# Fitting a minibinder to a HotDog domain

A phenylalanine sits in a loop of this target, near a run of strands rich in valine and leucine. The protein is a HotDog ACOT-type domain-containing protein from Methylobacterium, and its designed partner was an 88-residue minibinder. Every structure and outcome here came from a computer model, and none was tested in the lab.

Target sequence: MSQMDLAGGTFVAQRAQGRVVTVSIDAMRFLRPISVGDEVSCYCTLHEEGETSLAVKVEIWVRERSGRNPEKVTEGVLTSVALDDDGKPRSLRGINQS

Starting binder: SNNNMTVKVYWPIDLDGDGEDDDVILELDIEKDGDDLKVDIIIRKKGEDEYEEATAILDEDGDLDIDLENEIIVAVLLLVLKAVKLLQ

Modelled complex:
Amino acid sequence: MSQMDLAGGTFVAQRAQGRVVTVSIDAMRFLRPISVGDEVSCYCTLHEEGETSLAVKVEIWVRERSGRNPEKVTEGVLTSVALDDDGKPRSLRGINQS
Amino acid sequence: SNNNMTVKVYWPIDLDGDGEDDDVILELDIEKDGDDLKVDIIIRKKGEDEYEEATAILDEDGDLDIDLENEIIVAVLLLVLKAVKLLQ
């Protein structure tokens, strides 16, 4: 059972007016390599919320096949901006606002 | 290869605007295809049976070909996939 339209798009409640685009990926750090077979978990948390933008911190953690404790291998910050139909910034908190 | 890489993305974010963060889980099944990454994606909220599926290709130039409208999720996917590619 798979369809892109099951939830009207990626668990958002309503189809939004306009769109959100990623404008930067900042502070990305690669602390150590990963190997095939490692368990990889990625944790996203809200870093900062502005009027038209959202910054999300991303951490990547890896646990080796040996079952040792997970260890952070990568972190970074994504910044996305809400845009209107003309490609200009709009308020993020009111997706349906014009 | 005989080993696809599986990545779980945990994202407590308010996707439906109800003021409470939802625990969103993205399950990525990543297969290396030459210099490209082919990705099967399942997107679900924790505790719900409903899910969305998508597929994506990250090519060697770093371009992501995916049919999803949520640009924030696409941006996270791009970051994760680039990190996986660089960390191998």

In the starting model, the binder's first strand paired with target V40, C42 and C44 through backbone hydrogen bonds. Its helix lay across the neighboring surface, from target V20 to that phenylalanine, F30. A script chose the mutations, and each mutant was compared with the template, meaning the best design so far. Mutations always refer to the binder.

## 1. A75I

A75, in the binder's helix, rested against target T22 and L78. With isoleucine there, predicted affinity went up, and the mutant became the template.

The pose shifted, and I75 met target V20, L54 and S80. Binder E71 gained a salt bridge to target R90, while contacts near target F11 were lost. The larger side chain probably filled nonpolar space that alanine could not reach.

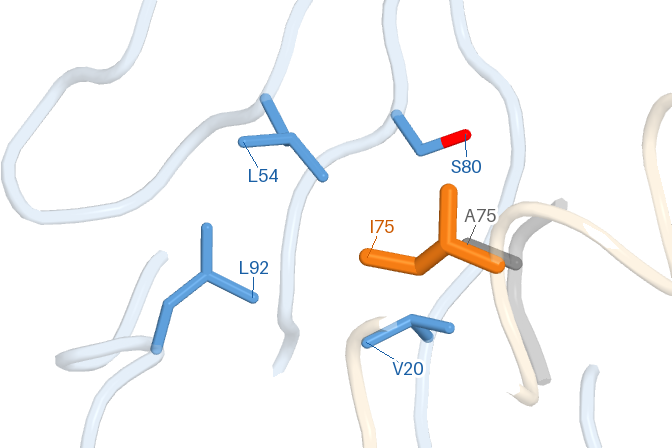
A75I near target V20, L54, S80 and L92, with the old binder laid onto the new pose, the old side chain gray, the new one orange and target residues blue. In every panel, a dashed line is a polar contact in that particular model; the text follows the consensus of the predictions, so the two can differ.

## 2. L78H

The binder's helical L78 only grazed target V20, V21 and T22. Once histidine replaced it, computed affinity was essentially unchanged, so the template stayed.

H78 made no lasting target contact. The leucine had apparently contributed little in this pose.

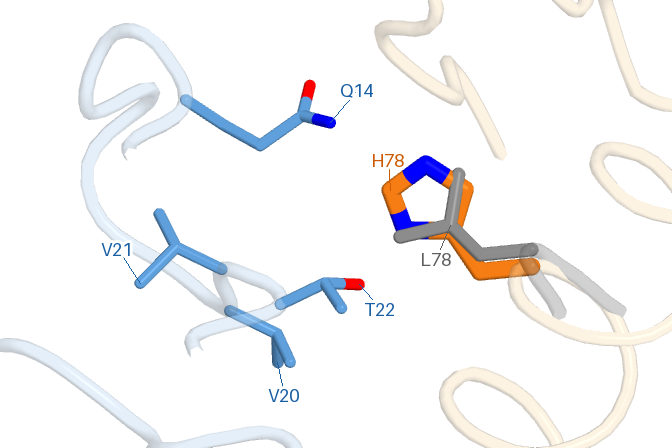
L78H beside target Q14, V20, V21 and T22.

## 3. K8P, Y10F, K82I

In the first strand, K8 hydrogen-bonded through its backbone to target V40 and C42. Y10 did likewise with C42 and C44 and leaned on Y43, while helical K82 brushed target F11. The mutant was predicted to hold on far more loosely than the template and was dropped.

The model could not place it reliably. Proline lacks the backbone NH used in strand pairing, making K8P the natural suspect, though the three mutations were not separated.

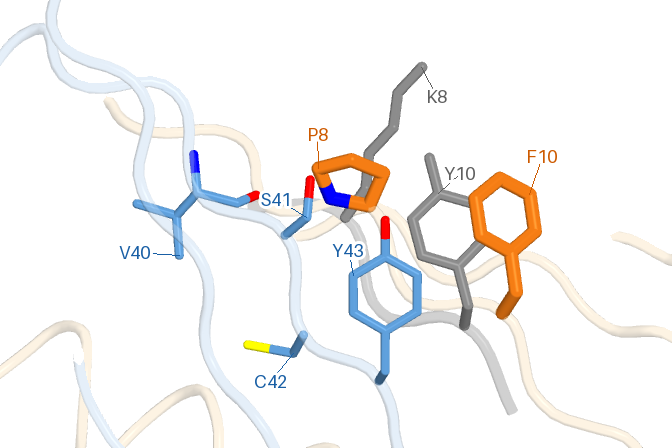
Y10F and K8P near target V40, S41, C42 and Y43, with the mutant laid onto the template's pose.

## 4. T6I, K8T

T6, also in the first strand, lightly touched target D38 and V40, and K8 paired with V40 and C42. Against the template, this pair won on predicted binding, and both mutations were carried forward.

The pose moved, but I6 still made only glancing contact and T8 kept the backbone bonds. The contacts do not explain the gain. Both new residues are beta-branched and favor strands, which may have helped.

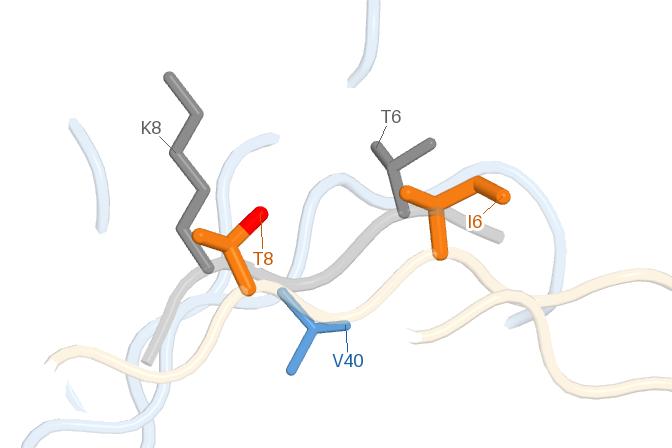
K8T and T6I beside target V40.

## 5. V74I, L79I, A83L

Along the helix, V74 had no stable target contact, L79 lay against target T22, V56 and L78, and A83 just reached target M28 and I60. I'd call this set a predicted winner, and it became the template.

I74 stayed clear of the target, and I79 kept V56 and L78. L83 nestled among target M28, F30, V58 and I60. Filling that hydrophobic pocket is a plausible explanation, although A83L was not tried alone.

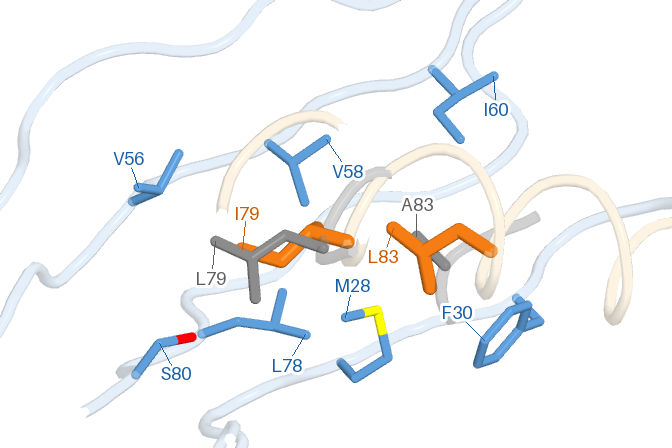
L79I and A83L among target M28, F30, V56, V58, I60, L78 and S80.

## 6. I74V, I75N, V84A, L86F

In the helix, I74 was free of the target, I75 sat against target V20, L54 and S80, V84 skimmed I34, and L86 touched F30. The modelled bond was far weaker than the template's, and the set was discarded.

The pose shifted. N75 hydrogen-bonded to target S80 but lost the nonpolar packing, and V74, A84 and F86 held no steady contacts. One polar bond probably could not repay the lost packing, though the blame cannot be divided.

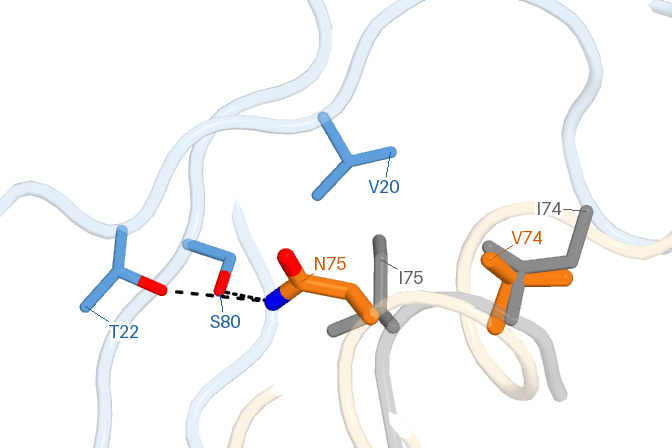
I75N and I74V near target V20, T22 and S80, with the old binder laid onto the new pose.

## 7. I75E

This time I75, still against target V20, L54 and S80, changed alone. Predicted affinity fell, and isoleucine stayed.

E75 reached the same residues, while binder E71 lost its contact with target V20 and a backbone bond to R93. Pressing a carboxylate against a mostly oily patch likely costs it favorable contact with water.

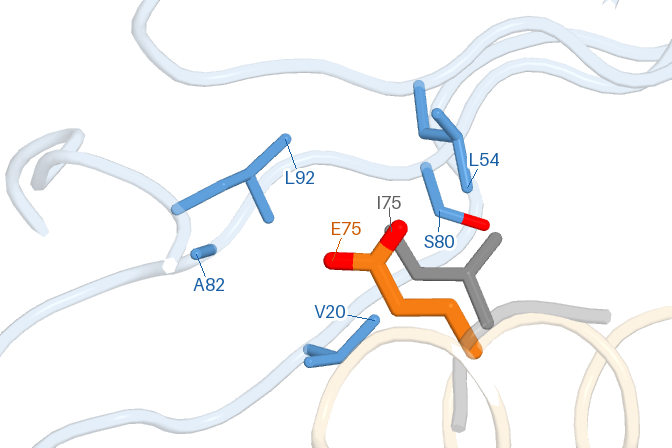
I75E among target V20, L54, S80, A82 and L92.

## 8. I6T

I6 had only a faint touch on target D38 and V40. With the original threonine restored, computed affinity was lower, so I6 was retained.

T6 touched the same residues just as faintly. Isoleucine mattered in this template, but the contacts do not show why. Both residues are beta-branched, so branching alone cannot be the answer.

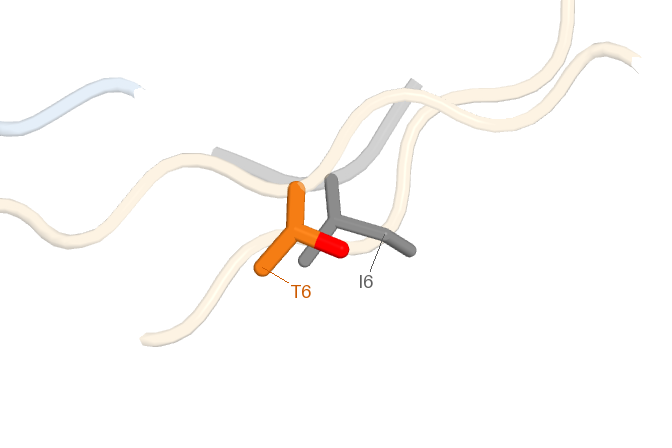
I6T, with no target residue close enough to be drawn.

## 9. V7A, L87I

V7, in the first strand, rested on target V40. Helical L87 met target F30, I34 and I60 and formed a backbone bond with I34. The mutant gripped more loosely than the template in the prediction and was set aside.

Both new residues kept those partners, but binder M5 moved from target S35 and V36 to V40. Alanine's poorer strand preference or isoleucine's different shape could be responsible.

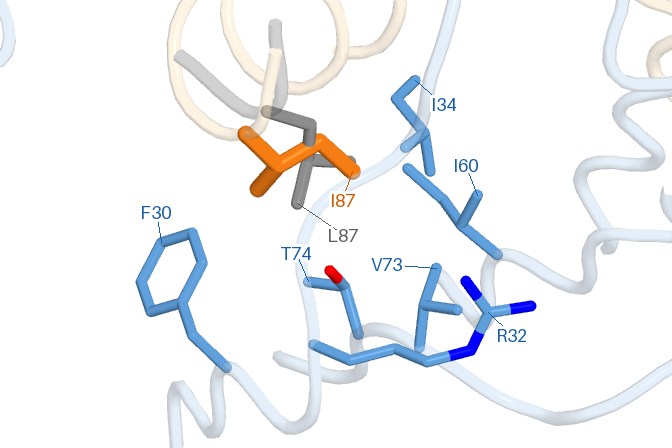
L87I near target F30, R32, I34, I60, V73 and T74.

## 10. V7L, V9I, P12K, L86D

Strand residues V7, V9 and P12 touched target V40, C42 and T45 respectively, and helical L86 touched F30. The mutant lost heavily on predicted binding, leaving the template in place.

L7 reached target V40 and C42, I9 kept C42, and K12 only brushed C44. D86 made no steady contact, and binder L83 also lost F30. Uncovering that aromatic ring may have hurt, but the strand mutations could have contributed too.

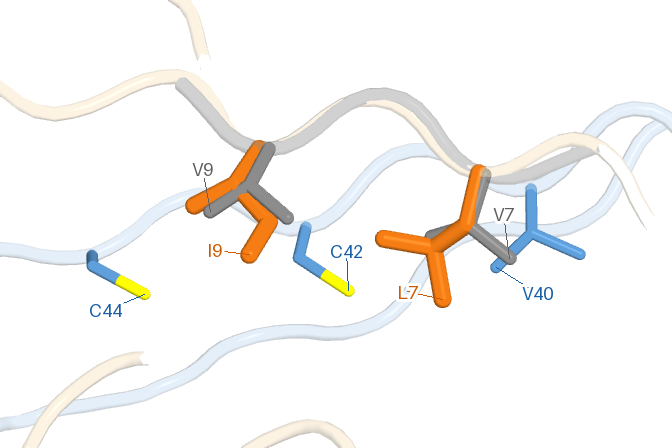
V7L and V9I beside target V40, C42 and C44.

## 11. D63N, L83I

D63, in the binder's fifth strand, skimmed target Q14, while L83 occupied the pocket of target M28, F30, V58 and I60. I'd count the pair as a predicted loser, and neither mutation was kept.

N63 grazed target R15. I83 retained most of the pocket but traded F30 for target L78. Leucine's branch, farther from the backbone, may fit better, although D63N clouds the comparison.

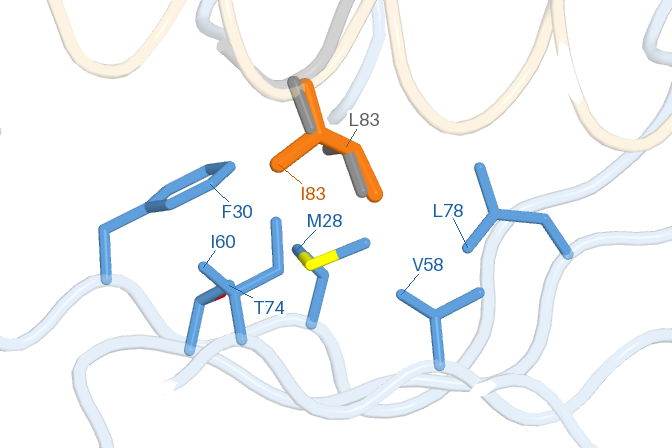
L83I among target M28, F30, V58, I60, T74 and L78.

## 12. V9S, P12M, L83M, L86F

In the strand, V9 lay on target C42 and P12 on T45. In the helix, L83 filled its pocket and L86 flanked target F30. Predicted binding was much weaker than the template's, and the mutant was dropped.

No reliable pose emerged, so there were no new contacts to read. Disturbing both the strand and the helix may have been too much.

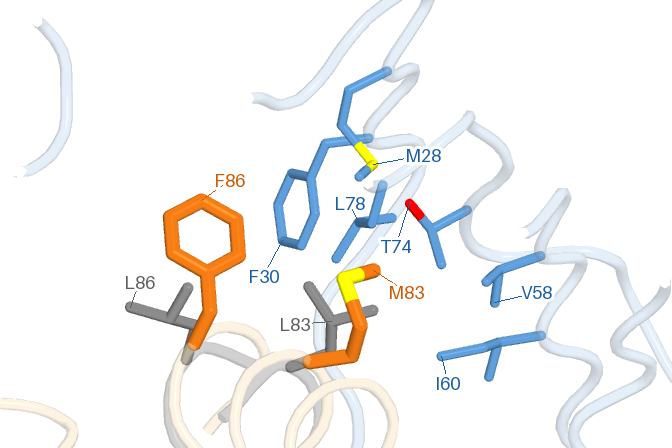
L83M and L86F near target M28, F30, V58, I60, T74 and L78.

## 13. D16T, E71Q

Loop residue D16 had no regular target contact. Helical E71 touched target V20, formed salt bridges with R90 and R93, and also bonded to the backbone of R93. Computed affinity went down, and the template held.

T16 remained out of contact, and Q71 made only a hydrogen bond to target R90. Binder I72 also lost target I95. Glutamine seemingly gave up the glutamate's interactions without adding packing in return, though D16T may share the cost.

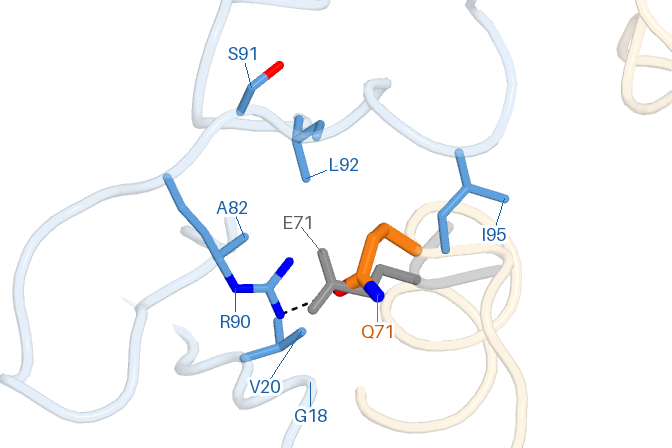
E71Q near target G18, V20, A82, R90, S91, L92 and I95.

## 14. N4Y

N4, in the loop before the first strand, lightly touched target V36. With tyrosine in its place, predicted affinity was lower, so asparagine stayed.

Y4 settled against target V36, and binder D65 gained a salt bridge to target R15, but binder M5 lost S35 and V36. The ring may have displaced a more useful neighbor.

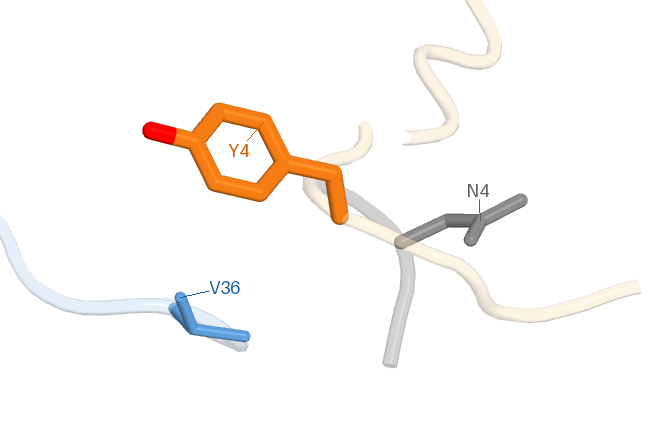
N4Y beside target V36.

## 15. I6F, D16G, L83R

I6 grazed target D38 and V40, D16 was clear of the target, and L83 sat among target M28, F30, V58 and I60. The modelled hold was far looser than the template's, and the set was rejected.

The pose shifted, with F6 still barely in contact and G16 still free. R83 kept only target I60. A charged side chain probably suited this oily pocket poorly, though it was not tested alone.

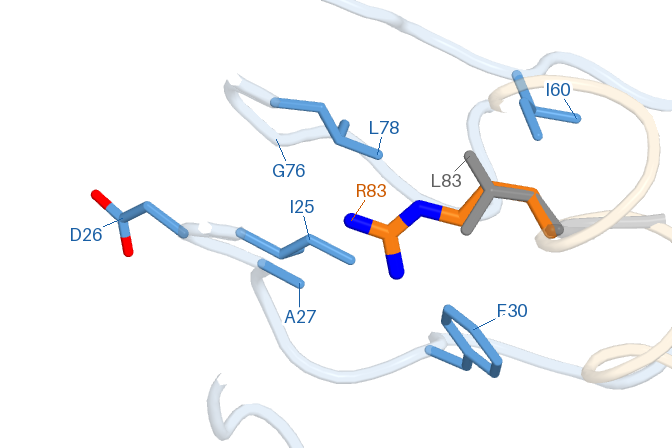
L83R near target I25, D26, A27, F30, I60, G76 and L78.

## 16. V7M

V7 rested on target V40 within the paired strand. Methionine lost to the template on predicted binding and was not kept.

M7 reached both target V40 and C42, but binder M5 lost S35 and V36, as it had in the mutants carrying A7 and L7. Valine's compact, branched shape may best hold this end of the strand in place.

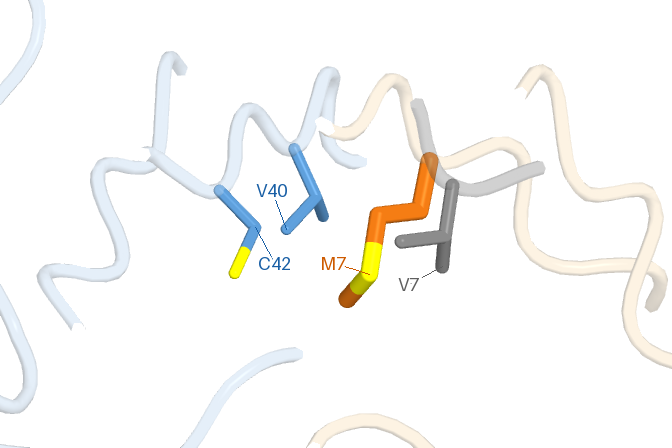
V7M beside target V40 and C42.

## 17. L83W

Here L83, packed among target M28, F30, V58 and I60, was changed by itself. I'd mark tryptophan as a predicted loser, and leucine stayed.

W83 touched target A27, R29, I60, T74 and L78 instead, and binder L86 and L87 both lost F30. The indole seemed too bulky for the pocket, disturbing its neighbors as well.

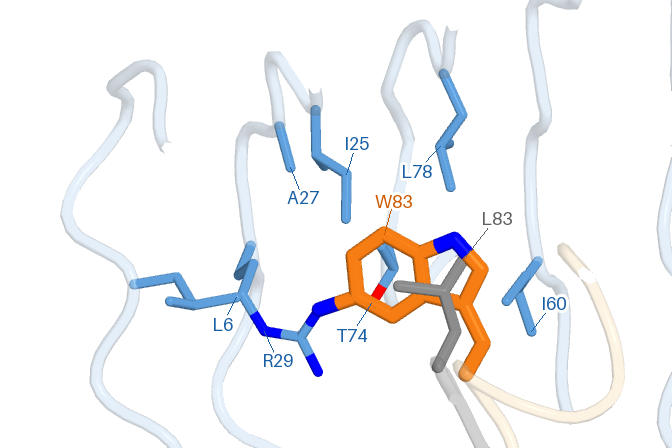
L83W among target L6, I25, A27, R29, I60, T74 and L78.

## 18. W11T, I57T, E71P, L78H

W11, in the first strand, lay on target C44, and I57, in the fourth, had no steady target contact. In the helix, E71 touched target V20 and bridged to R90 and R93, while L78 brushed T22. The predicted bond was stronger than the template's, and all four mutations were kept.

The pose shifted. T11 only grazed target C44 and L46, and T57 stayed clear. P71 packed against target R90 and L92, and H78 against V20. Binder I66 and L68 gained backbone hydrogen bonds to target R19.

Proline can suit the start of a helix, and the new packing may have compensated for the lost salt bridges. No single mutation can take the credit, and L78H alone had been neutral in an earlier template.

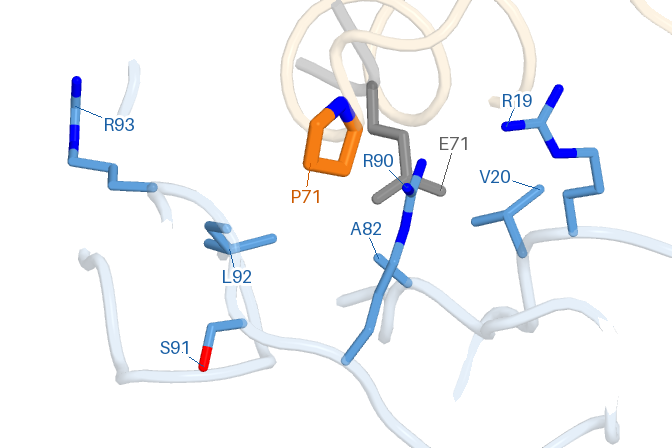
E71P near target R19, V20, A82, R90, S91, L92 and R93.

## The best design

Mutant 18 was the best overall, with a confidently modelled interface and far better predicted binding than the start. It carried T6I, K8T, W11T, I57T, E71P, V74I, A75I, L78H, L79I and A83L.

Final binder: SNNNMIVTVYTPIDLDGDGEDDDVILELDIEKDGDDLKVDIIIRKKGEDEYEEATATLDEDGDLDIDLENPIIIIVLHIVLKLVKLLQ

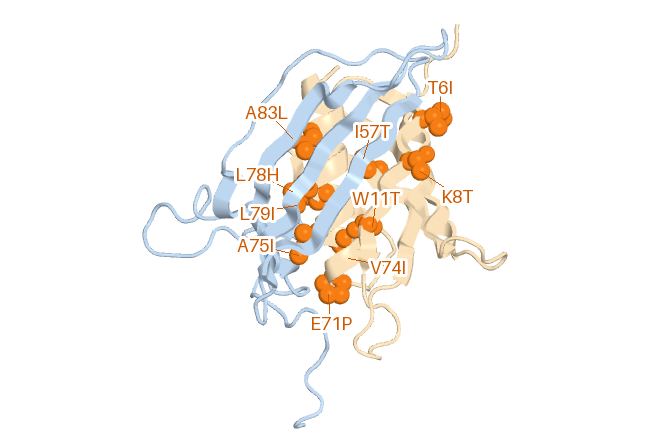
The whole final complex, with the target pale blue, the binder pale orange and side chains that differ from the start as orange spheres.

## What this target wants

The predictions favor a binder strand whose positions 8 and 10 pair with the backbone of target V40, C42 and C44, which argues against proline there. Valine suited position 7, isoleucine beat threonine at 6, and setbacks often coincided with M5 leaving target S35 and V36.

On the helix, they favor medium-sized aliphatic side chains. Binder I75 covered target L54 and S80, I79 covered V56 and L78, and L83 filled the pocket of M28, F30, V58 and I60, with L86 and L87 also against F30. Position 71 worked with either glutamate's salt bridges or, alongside other mutations, proline's packing near target R90.

The predictions discourage polar or charged residues at 75, charge or excess bulk at 83, and mutations that pull the helix away from target F30. Larger side chains at 4, 7 and 83 that found new contacts still lowered predicted affinity when their neighbors lost theirs.